Q: The target is a four helix bundle protein from Paenibacillaceae: MSKLDGNERWKSKMLLTEHQEQYEQRNDSKTSRKQPTEEELTMIRDYVLLPHMLSMVQKSIDDIGHHSNLLKQLYVMAGQAVMNKISEDLYGLRRELSRRNIKIINDEQVDLIVYHRFICRGYEDRFGMVRDVMRSEIGIRLAKYVKEIAGKLAAK

The starting minibinder is: SVREERREVAALYKEAYERGTGDSIILADYLQYEFMLPDFKKSGDYSEEAEAAILRNLARRLREQAAQ

The predicted pose of the binder on its target:
């Protein structure tokens, strides 16, 4: 097992520890102050994905129409619980991004890529995802919410 | 058919839920599929057979759980 110190946990930001600015923090603290850290990039990614997840779950609840009364009730209750948790996390993300002086401005689709622009402490950049990647990332996150809620419902 | 498979999953899950023996993983898989279904239908990989296959798998797992 490779021993991970504080710099080693930055690997996933760059996939290469030897060249990542976060892993070289002694040298890049002034420069990286403007640029988002890996944690902040994750927060930005989550912030743009969670509203899509809310919409998907809400639409699924709205479309449910032919389930039995019990299964329908369970499904709607589970969906509402998932949405409540997502909304709670989204609110926390909005507060934390604001506290870190990070503002997500707008989105724009160019060809197959959806871009989201952000300003991080004066540094402006954009973050893009292909539609299929967005779907995959949403699926990963939704599974975590759903497993948590399903566990609580089954424990009754 | 998809309609028939949905009826079977609903019946099996209702019985498990009333006994308090519902498997949270089976529920999570069902919820995940249903929440993603509208987007899945737009992906081009959707077919009624694909949906029925997922539902048959859920029903199989529920029947195995009930046989415990």
């Amino acid at each position: 097992m490779s021993k991970l110190d504080g710099n080693e946990r930055w690997k996933s930001k760059m996939l290469l520890t030897e060249h990542q600015e976060q892993y070289e923090q002694r040298n890049d603290s002034k420069t990286s102050r403007k640029q988002p850290t890996e944690e902040e990039l994750t927060m930005i990614r989550d912030y743009v994905l969670l509203p899509h997840m809310l919409s998907m779950v809400q639409k699924s609840i709205d479309d449910i129409g032919h389930h039995s009364n019990l299964l329908k009730q369970l499904y709607v209750m589970a969906g509402q619980a998932v949405m409540n948790k997502i909304s709670e996390d989204l609110y926390g993300l909005r507060r934390e991004l604001s506290r870190r002086n990070i503002k997500i401005i707008n989105d724009e689709q160019v060809d197959l890529i959806v871009y989201h622009r952000f300003i991080c402490r004066g540094y402006e950049d954009r973050f893009g995802m292909v539609r299929d990647v967005m779907r995959s990332e949403i699926g990963i996150r939704l599974a975590k919410y759903v497993k948590e809620i399903a566990g609580k419902l089954a424990a009754k | 058919s998809v309609r028939e498979e949905r009826r079977e999953v609903a019946a099996l899950y209702k019985e498990a839920y009333e006994r308090g023996t519902g498997d949270s993983i089976i529920l999570a898989d069902y919820l995940q599929y249903e929440f993603m279904l509208p987007d899945f239908k737009k992906s081009g990989d959707y077919s009624e057979e694909a949906e029925a296959a997922i539902l048959r798998n859920l029903a199989r797992r529920l029947r195995e759980q009930a046989a415990q």

A: Every structure here is modeled, and every binding outcome is predicted rather than measured.

Q: Does the binder variant P38E+D39K bind better or worse than the start?

A: Far worse, by prediction. Binder P38 originally rests against target K59, while D39 contacts target M56 and forms a salt bridge with R135. The variant has no reliable pose. Lysine may repel R135, but the mutations aren't separated. The start remains the template, meaning the best design so far.

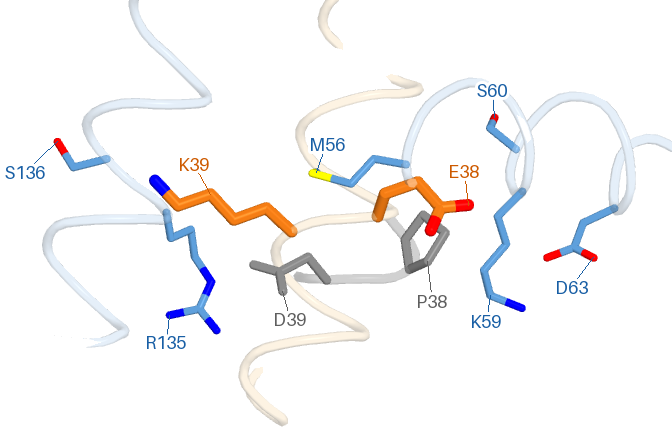
P38E+D39K is laid onto the earlier pose, with old side chains gray, new ones orange and target residues, including K59 and R135, blue. In every panel, a dashed line is a polar contact in that particular model; a bond that most other predictions lack is treated as absent in the text.

Q: Can I order I25D without worrying about losing binding?

A: Yes, predicted binding improves greatly, and I25D joins the template. The isoleucine has no consistent target contact, whereas aspartate grazes target K147. Charge attraction may help, though so slight a contact hardly explains the gain.

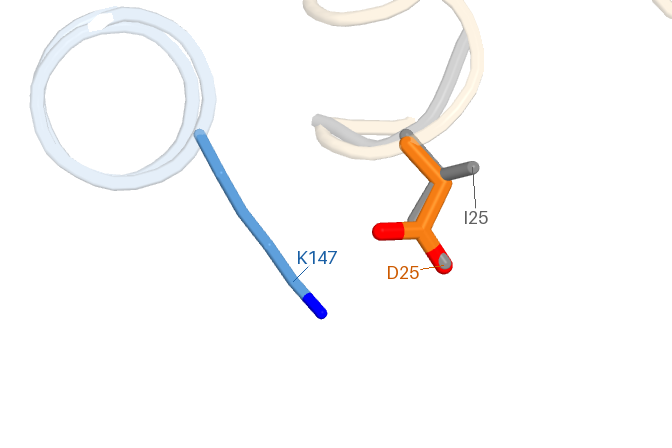
I25D is shown beside target K147.

Q: Hypothetically, would F35Y make binding worse or better?

A: Much worse in the model. Binder F35 nestles among target V57, Y75, G79 and V146, and tyrosine yields no dependable pose. This largely nonpolar pocket probably cannot accommodate the added hydroxyl.

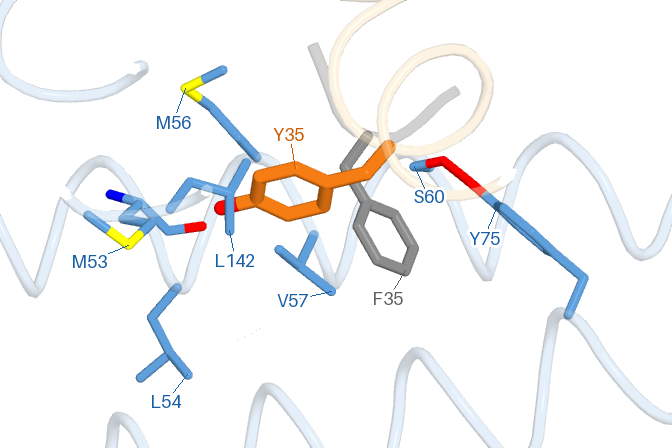
F35Y is laid onto the earlier pose near target V57, S60 and Y75.

Q: Is A28M expected to increase affinity?

A: No, a large decrease is expected. Binder A28, on helix 2, lightly touches target V146, K147 and A150. With methionine the binder cannot be placed confidently, suggesting too little room for a long side chain.

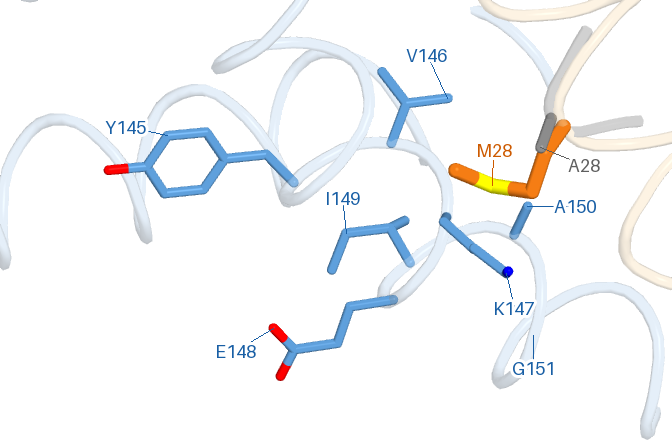
A28M is laid onto the earlier pose near target V146, K147 and A150.

Q: What does Y30E+Q32S do to complex formation?

A: It is predicted to be strongly disfavoured. Binder position 30 trades packing against target L71 for packing and a hydrogen bond with Y75, which binder F35 stops contacting. Binder Q32 hydrogen-bonds to the backbone of target G139 and A143, whereas serine only brushes A143 and V146. Either mutation could be responsible.

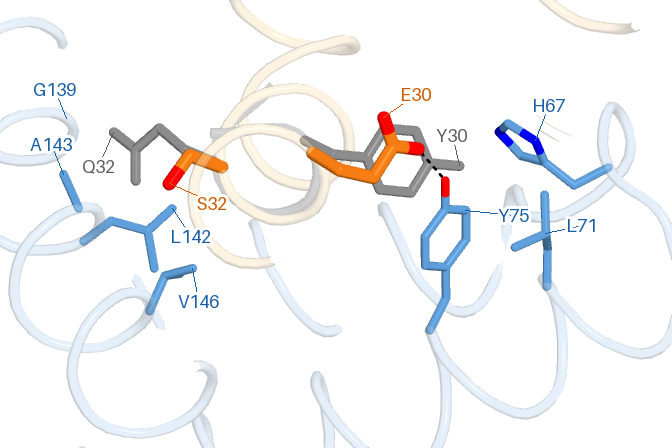
Y30E+Q32S is shown with target L71, Y75, G139 and A143.

Q: Does S24M bind better or worse than the template?

A: Worse; predicted binding drops sharply. Binder S24 skims target A150, G151 and A154. Methionine settles against G151, but binder Y17 loses its packing with target L74, and binder Q32 with target L142. The bulk may nudge the binder out of position.

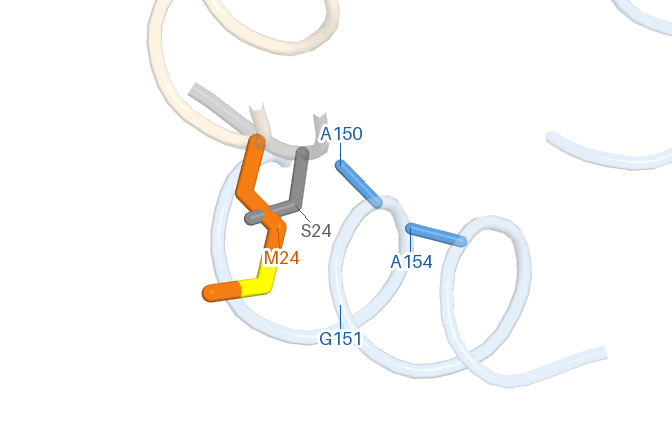
S24M is shown with target A150, G151 and A154.

Q: Can I order F40W without risking binding?

A: Yes, binding is predicted to improve, so F40W is carried forward. Neither ring at this helix 2 position keeps a steady hold on the target, so the contacts don't explain the gain.

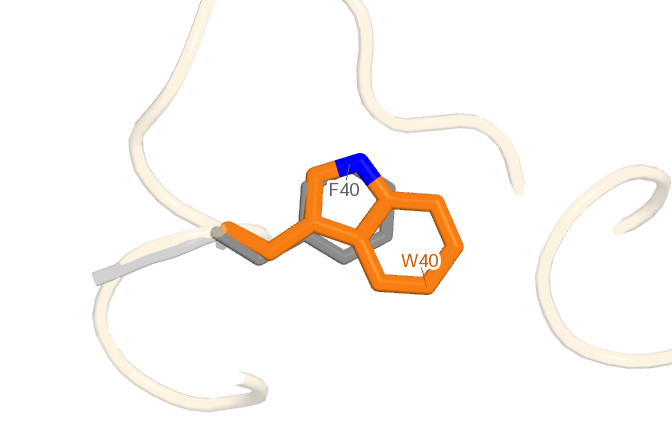
F40W is shown with no target residue near enough to draw.

Q: Would Y13V make binding worse or better?

A: Better, by prediction, and it enters the template. On binder helix 1, tyrosine contacts target L71 and L74, while valine keeps only L71. Binder A28 gains packing against target V146, so the smaller residue may let helix 2 sit closer.

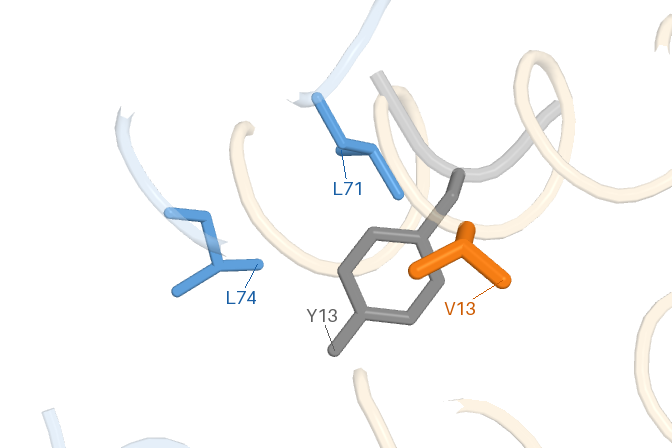
Y13V is shown with target L71 and L74.

Q: Is A28Y+W40Y expected to raise affinity?

A: No, a large decrease is expected, with no reliable pose. In the template, A28 lies against target V146 and K147, and W40 just reaches target R135. Crowding at 28 would fit the methionine result, though W40Y may contribute.

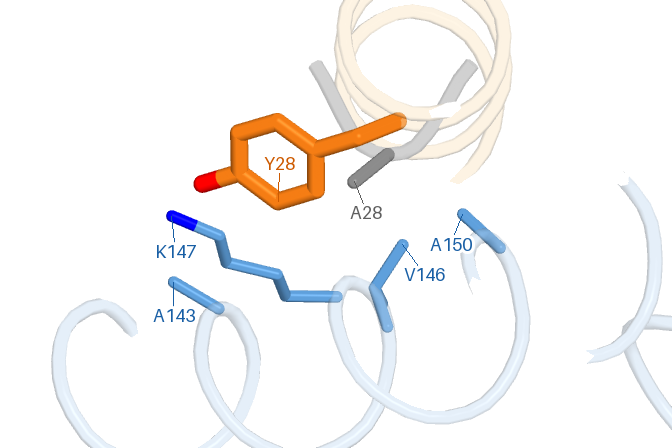
A28Y is shown with target A143, V146, K147 and A150.

Q: What is the prediction for complex formation with G22I+P38R?

A: It is predicted to be favoured, and both join the template. In the binder's loop, isoleucine packs against target A154, which glycine only grazes. Position 38 moves from target S60 to K59 and gains a salt bridge with D63, although binder D39 loses its bridge to target R135. The benefit could come from either mutation or both.

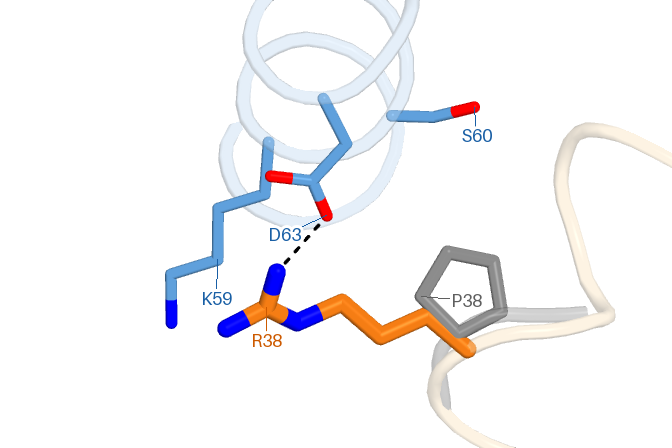
P38R is shown with target K59, S60 and D63.

Q: Does Q32S alone bind better or worse than the template?

A: Worse; predicted binding drops. The hydrogen bonds to the backbone of target G139 and A143 give way to faint contacts with A143 and V146, and binder L31 stops packing against target Y75. Serine is presumably too short to do glutamine's job.

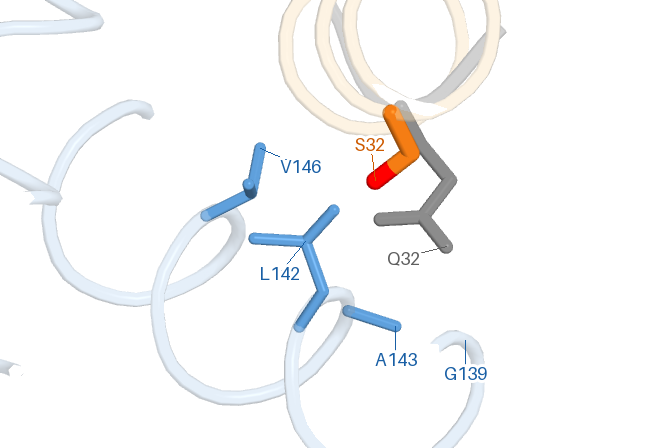
Q32S is shown with target G139, L142, A143 and V146.

Q: Can I order M36E without losing binding?

A: Yes, binding is expected to hold steady, though the template keeps methionine. Glutamate retains contact with target M56 and L142 but not G139, and binder Q32 loses its hydrogen bond to target A143. Glutamate's carbon stem may substitute for much of the methionine.

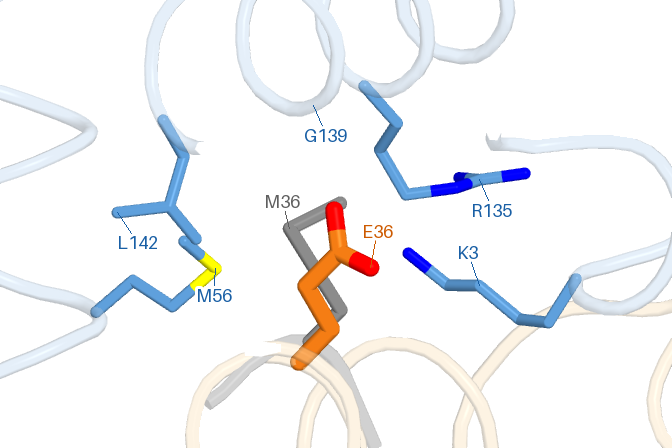
M36E is shown with target M56, G139 and L142.

Q: Would E34T+F35W make binding worse or better?

A: Far worse in the model. Threonine keeps glutamate's packing against target Y75 but loses the backbone hydrogen bond. Tryptophan retains phenylalanine's partners, adds target A78, V82 and L142, and hydrogen-bonds to Y75. More contacts need not mean a better fit: the ring may overfill the pocket, though its effect isn't isolated.

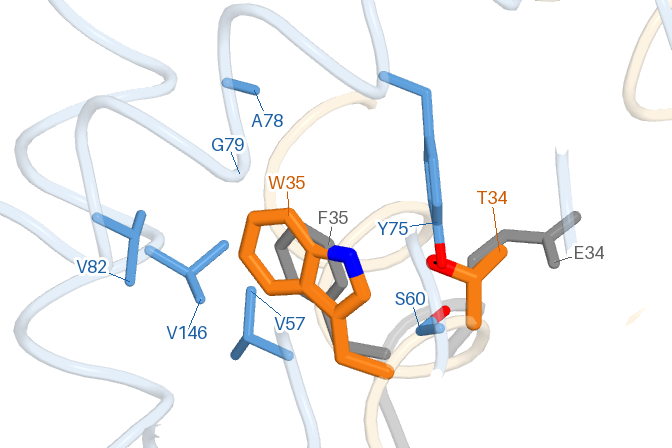
E34T+F35W is shown with target V57, Y75, A78 and V82.

Q: Is K14E expected to increase affinity?

A: No, essentially no change is expected, and lysine stays. Binder K14 lies against target L70 and L71. Glutamate keeps L70 and hydrogen-bonds to target S68, while binder V13 loses target L71. Gains and losses may cancel.

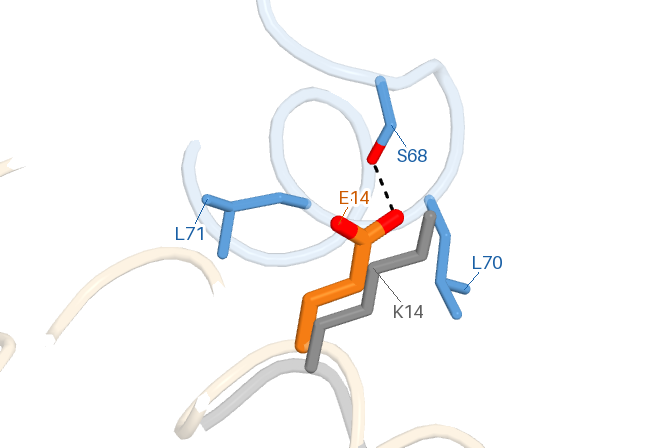
K14E is shown with target S68, L70 and L71.

Q: How does R38M affect complex formation?

A: It is predicted to be about unaffected, so arginine remains. Methionine gives up contact with target K59 and the salt bridge to D63, packing against D63 instead. That bridge therefore seems dispensable.

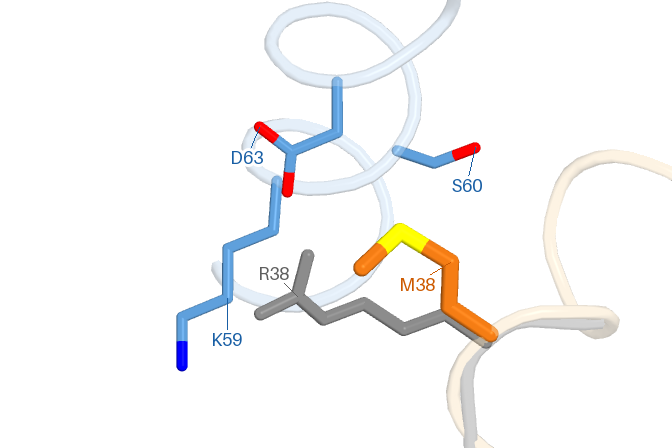
R38M is shown with target K59, S60 and D63.

Q: Does E34V bind better or worse than the template?

A: Neither; predicted binding is about the same, and E34 stays. Valine still contacts target Y75, while the backbone hydrogen bond shifts from Y75 to target S60. Binder Y30 engages Y75 as binder L31 and F35 release it, and F35 gains target A78. This looks like an even exchange.

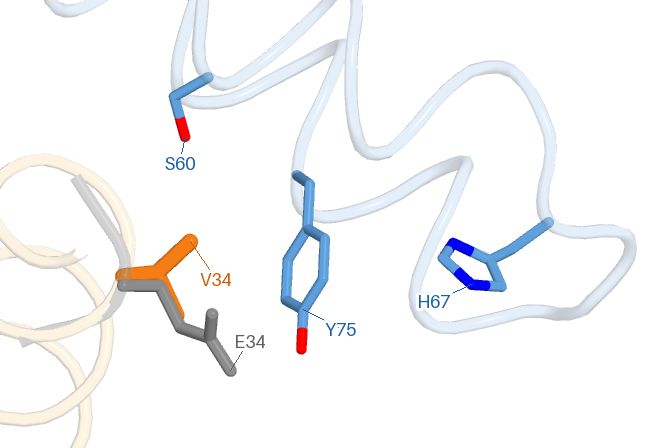
E34V is shown with target S60, H67 and Y75.

Q: Can I order A10M+S24Y without worrying about binding?

A: No, predicted binding drops. Methionine firms up alanine's light contact with target L71. Tyrosine replaces serine's glancing contacts with packing against target K147 and G151, but binder I22 loses target A154. Bulk at 24 is again a plausible cause, though A10M isn't tested alone.

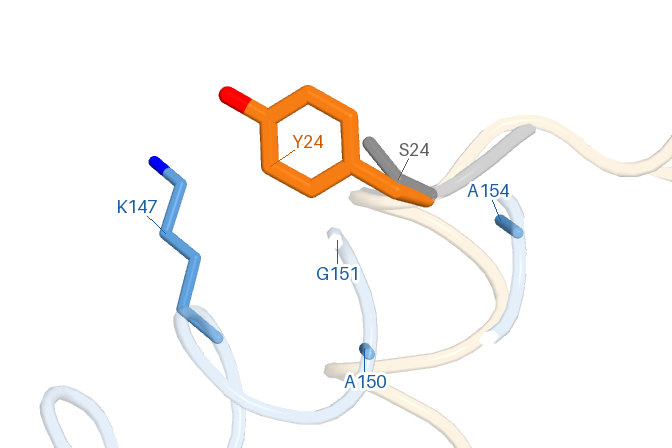
S24Y is shown with target K147, G151 and A154.

Q: Which design ranks best overall?

A: The one carrying Y13V+G22I+I25D+P38R+F40W, which has a confidently modeled interface and is predicted to bind far better than the start: SVREERREVAALVKEAYERGTIDSDILADYLQYEFMLRDWKKSGDYSEEAEAAILRNLARRLREQAAQ

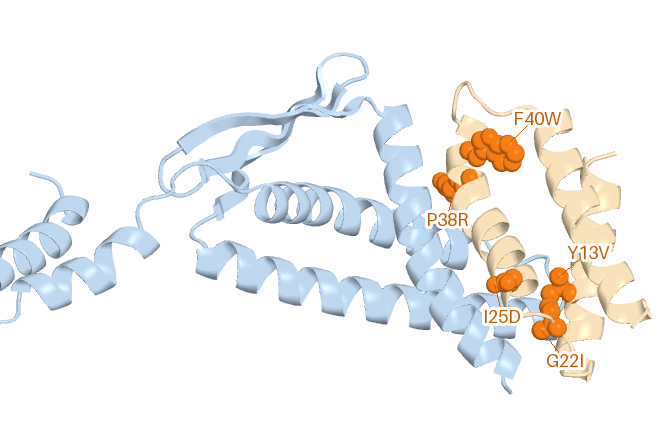
The final complex has the target pale blue, the binder pale orange and the side chains that differ from the start as orange spheres.

Q: What does this target want from a binder?

A: The predictions favor a nonpolar face on binder helix 2, with L27, L31 and F35 against target residues including Y75, V146 and L153, and Q32 reaching the target backbone. On helix 1, binder V13, K14 and Y17 cover target L70, L71 and L74, with valine preferred to tyrosine at 13. Aspartate at binder position 25, tryptophan at 40 and the pair I22 and R38 are also favored. The binder tolerates glutamate at 14 or 36, valine at 34 and methionine at 38.

The predictions argue against tyrosine at binder position 35, serine at 32 and bulky side chains at 24 or 28. Tryptophan at 35 and lysine at 39 also look risky, though each appears only alongside another mutation.